Q: The target is a KaiC domain-containing protein from Archaeoglobi: MKLVKTGILPLDTQLGGGMPAGSVVSVFEEPGAGADVLSYHFTVEGATHGENVFYLATDDSSEEIREYINLYFDLDEAVWENITLLSLRASMQQEEGEKDAKDFLRKTIYDPIGGIKTILSHEEFERVVINNFTYFLANYPIEDVIALIDVLSNYAKRNQSVVMLLVTKGMFDPRTETTVKHYSDGVIELTLKEVENEVQRRLKVVKFKGILVPKAILRYELTDKGIKMESVMRVL

The starting binder is a nanobody, numbered sequentially along its chain: QLQLVESGGGLVQAGGSLRLSCTASGSPVKMGWFRQGPGKEREFVAVIRWLLGNAYYVDSVKGRFTISRDNAKNTLYLQMNSLKSEDTAVYYCAAKGKGSRGFAYWGKGTRVTVSS

Where do they meet?

A: On a target surface of helices, a strand and loops, where many glutamates lie around hydrophobic residues such as Phe104 and Ile119. All structures and binding changes here are computed, not measured.

Q: Call the best design so far the incumbent, with each variant built on it. What does the binder substitution Leu51→Gly do?

A: The variant is predicted to bind far more weakly. Leu51 rests against the target's Phe104, Ile119 and His122, and glycine has no side chain to cover that patch. This explanation is an inference, since the variant cannot be placed reliably on the target.

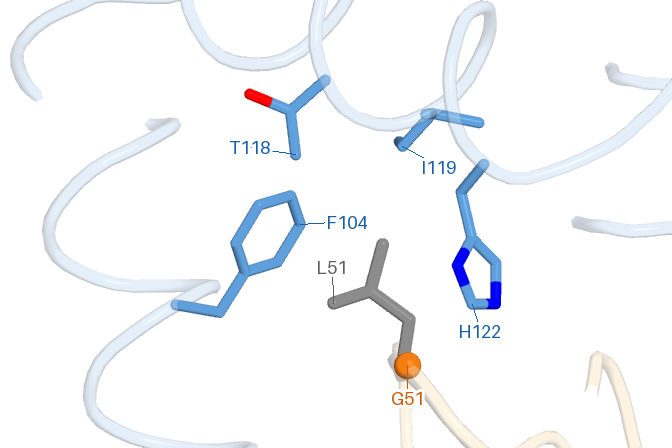
Leu51→Gly overlaid on the incumbent's pose near Phe104, Ile119 and His122, with the old side chain gray, the new residue orange and these target residues blue. Dashes in these pictures mark polar contacts in a single prediction; a bond that most other predictions lack is treated as absent in the text.

Q: And Lys30→Glu?

A: It too is predicted to bind much more weakly. Lys30 makes a salt bridge with the target's Glu81 and hydrogen-bonds to its backbone. No dependable pose emerges with glutamate, which plausibly repels Glu81.

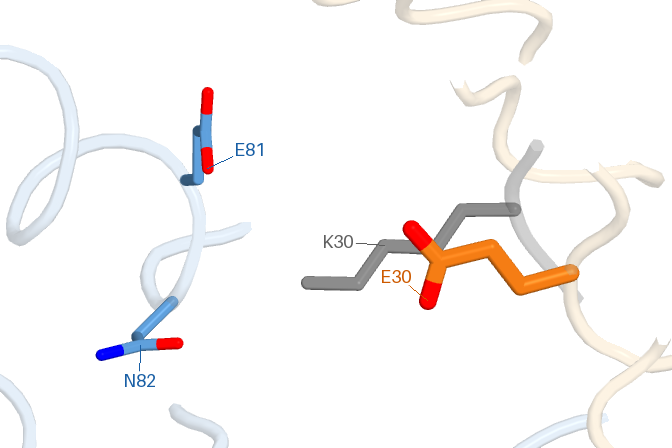
Lys30→Glu beside target Glu81 and Asn82.

Q: What about Ala55→Lys?

A: This variant is predicted to bind far more tightly and becomes the incumbent. Alanine has no lasting contact, whereas the long, positive lysine reaches the target's loop residue Glu98, and that salt bridge probably drives the gain. The binder's Phe44 also settles against target Glu77, and its Leu52 against target Leu86 and Ile119.

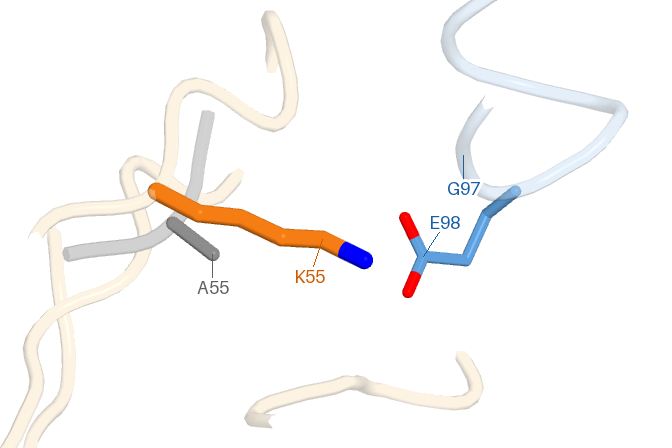
Ala55→Lys beside target Gly97 and Glu98.

Q: Keeping Lys55, what follows from Asn54→Asp with Tyr56→Phe?

A: Predicted binding is about the same, so neither is kept. Hydrogen bonds from Asn54 and Tyr56 to the target's backbone at Leu85 and Ile83 disappear, and Asp54 only grazes Gln93. Phe56 still lies against target Trp80 and Glu81, suggesting those bonds are dispensable or offset elsewhere.

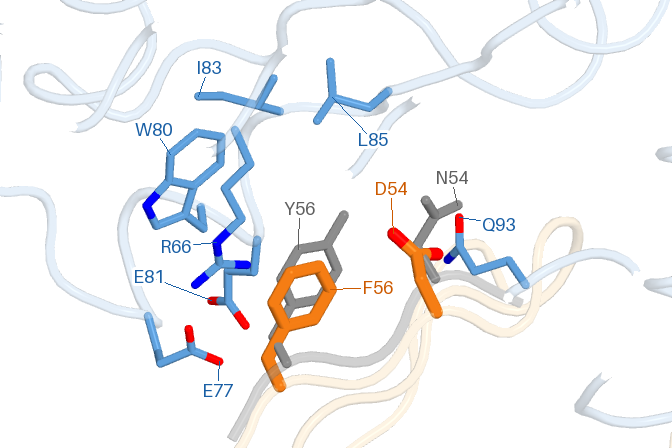
Asn54→Asp and Tyr56→Phe near target Trp80, Glu81, Ile83 and Leu85.

Q: How about Arg49→Glu with Leu52→Val?

A: Again predicted binding hardly moves, and the incumbent stays. Glu49 gives up arginine's salt bridge to target Glu123 and its hydrogen bonds to Asn52 and Glu81, but still bonds to Thr84. Of leucine's target partners, Leu86, Phe104 and Ile119, valine retains Ile119. A positive charge at 49 appears optional.

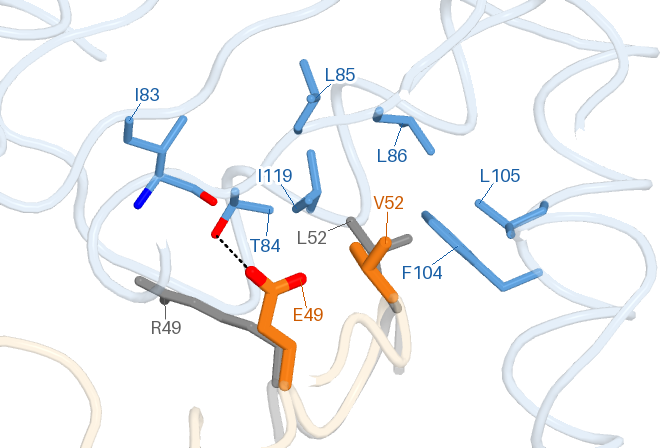
Arg49→Glu and Leu52→Val near target Thr84, Leu86, Phe104 and Ile119.

Q: And Lys55→Val together with Lys98→Asn?

A: That variant is predicted to bind far more weakly. Valine cannot form the salt bridge to target Glu98, while the binder's residue 98 shifts its hydrogen bond from the backbone of target Ser121 to that of Glu124. Given the earlier result at 55, the missing bridge is a likely contributor, but the effects are not separated.

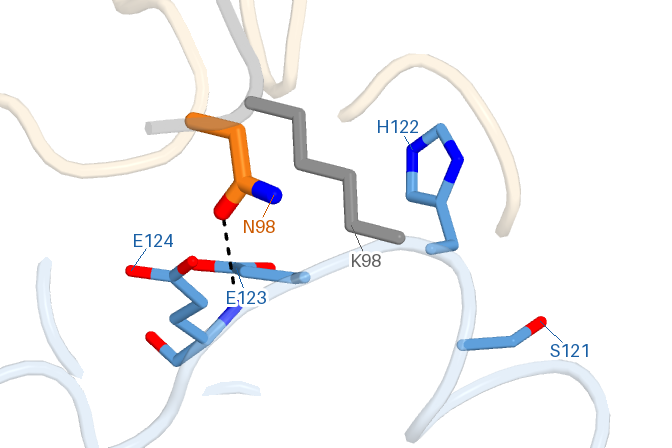
Lys98→Asn beside target Ser121 through Glu124.

Q: What does Ser100→Asp do?

A: It leaves predicted binding essentially unchanged and is not carried forward. Neither residue holds a steady contact with the target, which may be why the added charge is tolerated.

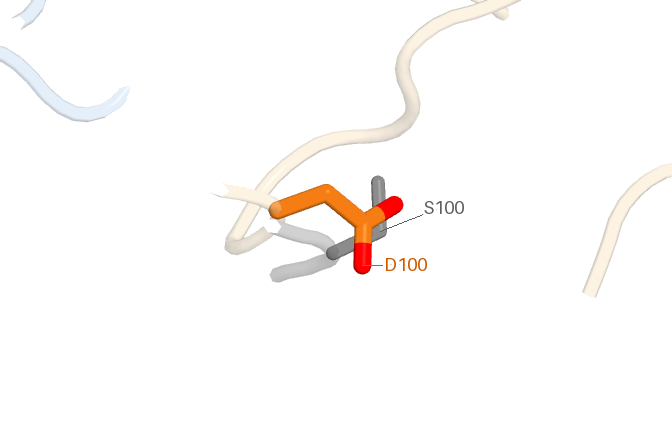
Ser100→Asp, with no target residue near enough to draw.

Q: And Lys98→Arg?

A: The prediction is level with the incumbent, so lysine stays. Arginine, also long and positive, preserves the hydrogen bond to the backbone of target Ser121. It leans on His122 as well, without evident benefit.

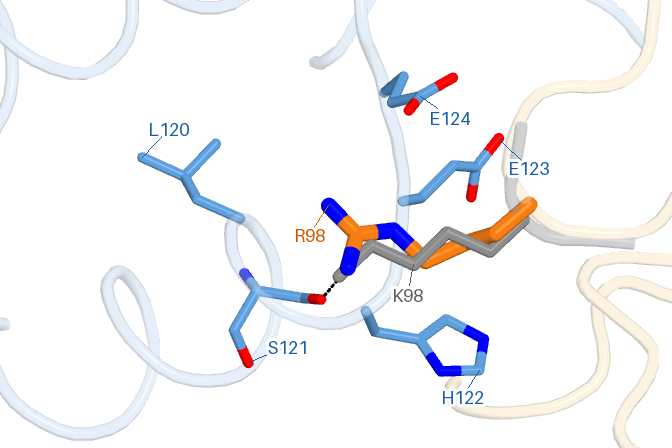
Lys98→Arg beside target Ser121 and His122.

Q: What happens with Arg49→Tyr?

A: The variant is expected to bind far more weakly. Tyrosine lies against target Glu81, Ile83 and Thr84 and bonds to the backbone there, but loses the Thr84 hydrogen bond and Glu123 salt bridge. The binder's Tyr56 also loses its hold on Glu81 and Ile83. Since the Glu49 variant manages without the bridge, the bulky ring or the missing Thr84 bond is a likelier cause than charge.

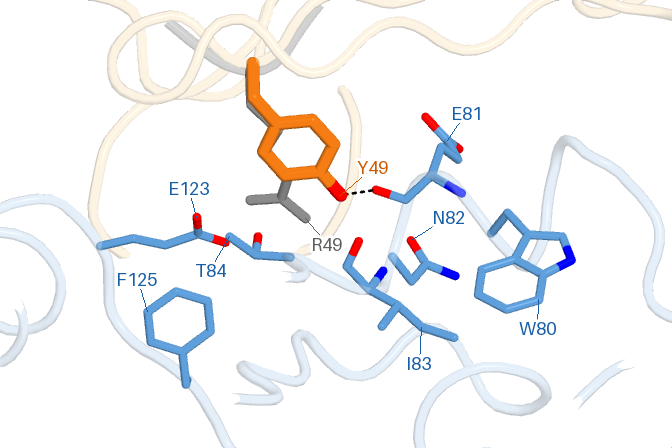
Arg49→Tyr near target Glu81, Ile83, Thr84 and Glu123.

Q: How does Lys98→Leu fare?

A: It is predicted to bind more weakly. Leucine sits against target Glu123 and Glu124, but its side chain cannot donate lysine's hydrogen bond to Ser121. A nonpolar group seems a poor match for this acidic loop.

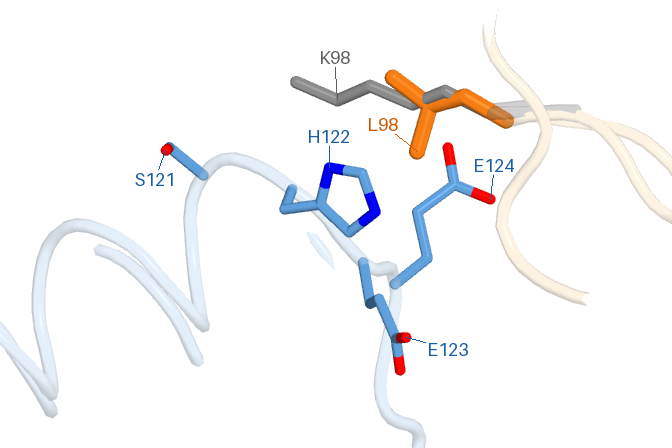
Lys98→Leu beside target Ser121, Glu123 and Glu124.

Q: What about Lys30→His with Ile48→Tyr?

A: Together they give a design predicted to bind much more weakly. The shorter, mostly neutral histidine only brushes target Glu81, losing the salt bridge. Tyr48 packs against target Glu98, which isoleucine scarcely reaches, and bonds to its backbone, while the binder's Arg49 and Leu52 shed contacts. Losing Lys30 would fit the earlier result there, though either substitution could be responsible.

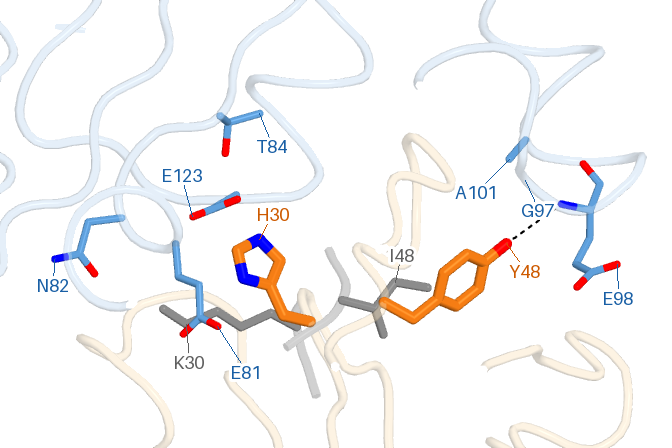
Lys30→His and Ile48→Tyr near target Glu81, Thr84 and Glu98.

Q: And Leu52→Thr with Lys98→Arg?

A: This one is also predicted to bind far more weakly. Threonine merely skims the hydrophobic patch that leucine covers, while Arg98 keeps the bond to target Ser121. Because Lys98→Arg alone changes little, the smaller, polar threonine is the main suspect.

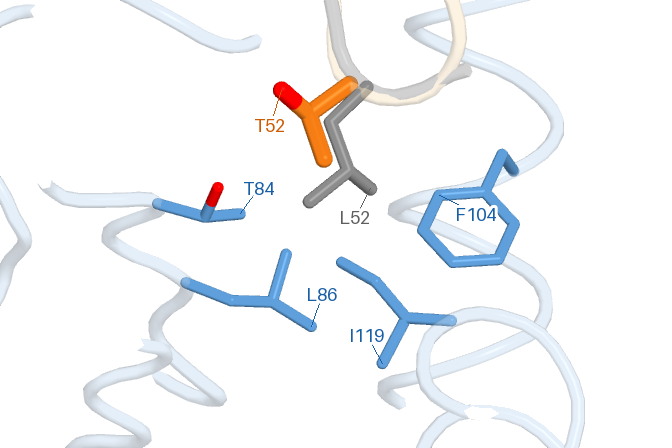
Leu52→Thr near target Leu86, Phe104 and Ile119.

Q: What does Leu52→Val do by itself?

A: Predicted binding is about equal, and the incumbent stands. Valine gives up target Leu86 and Phe104 but nestles against Thr84 and Ile119. It is close to threonine in size, so hydrophobic character seems to matter more here than length.

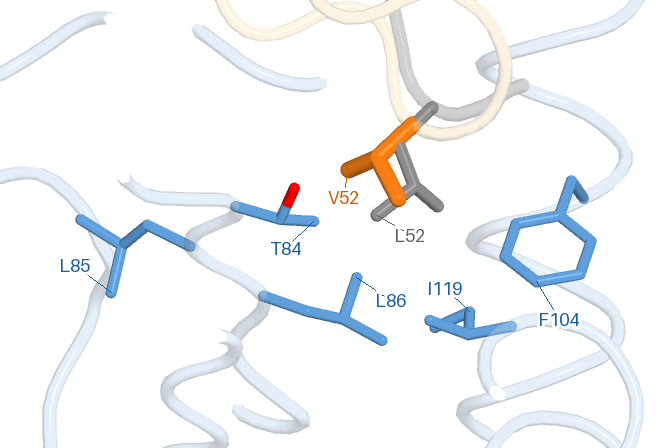
Leu52→Val near target Thr84, Phe104 and Ile119.

Q: And Met31→Leu with Lys98→Arg?

A: The prediction has it binding far more weakly. Neither residue at 31 steadily touches the target, and Arg98 still bonds to target Ser121. With Lys98→Arg tolerated alone, suspicion falls on Leu31 or the combination, but the contacts offer no clear explanation.

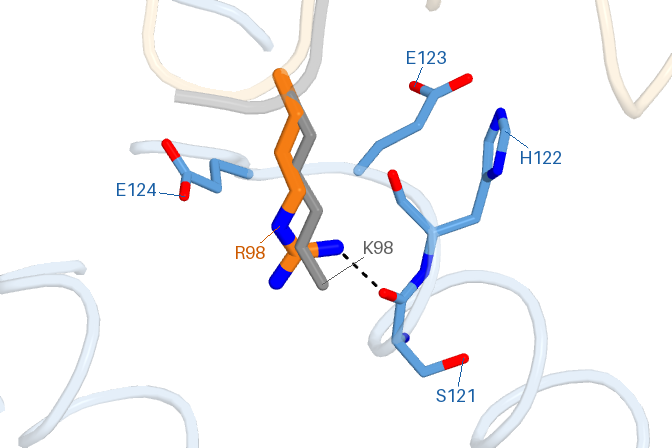
Lys98→Arg beside target Ser121 through Glu124.

Q: What about Tyr56→Arg with Gly99→Ser?

A: This variant is predicted to bind more tightly and takes over as incumbent. Arg56 trades tyrosine's contacts with target Trp80 and Ile83 for salt bridges to Glu77 and Glu81, a helical turn apart. Ser99 hydrogen-bonds to target Glu124, which glycine reaches through its backbone. The charge pairing is a plausible cause, but neither substitution is tested alone.

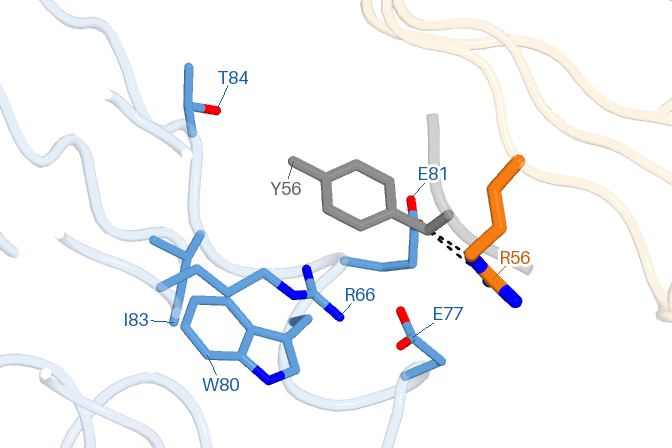
Tyr56→Arg near target Glu77, Trp80 and Glu81.

Q: Which design ranks best overall?

A: The one carrying Ala55→Lys, Tyr56→Arg and Gly99→Ser, which has a confidently modelled interface and is predicted to bind far more tightly than the start: QLQLVESGGGLVQAGGSLRLSCTASGSPVKMGWFRQGPGKEREFVAVIRWLLGNKRYVDSVKGRFTISRDNAKNTLYLQMNSLKSEDTAVYYCAAKGKSSRGFAYWGKGTRVTVSS

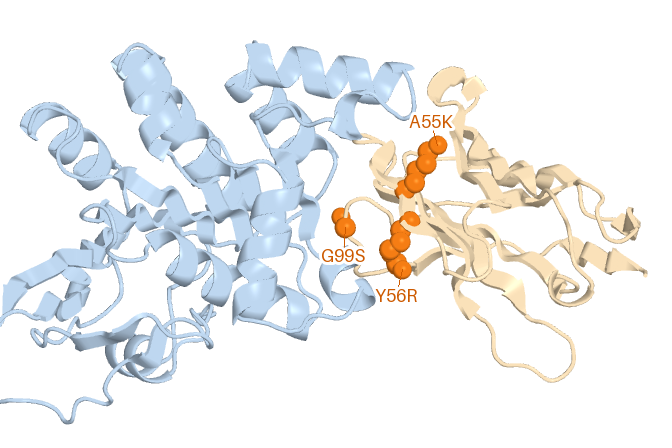
The final complex, with the target pale blue, the binder pale orange and side chains differing from the start as orange spheres.

Q: So what does this target want from a binder?

A: The predictions favor positive side chains that reach its glutamates, around a hydrophobic anchor. The binder's Lys30 pairs with target Glu81, and Lys55 with Glu98. Arg56, favored in company with Ser99, spans Glu77 and Glu81. The anchor is Leu51 on target Phe104, Ile119 and His122, supported by leucine or valine at binder position 52. Position 98 suits lysine or arginine bonding to the backbone of target Ser121, and position 49 accepts arginine or glutamate, each bonding to target Thr84.

They disfavor glycine at 51, glutamate at 30, tyrosine at 49 and leucine at 98. On the less direct evidence of paired substitutions, they also argue against threonine at 52, valine at 55 and leucine at 31.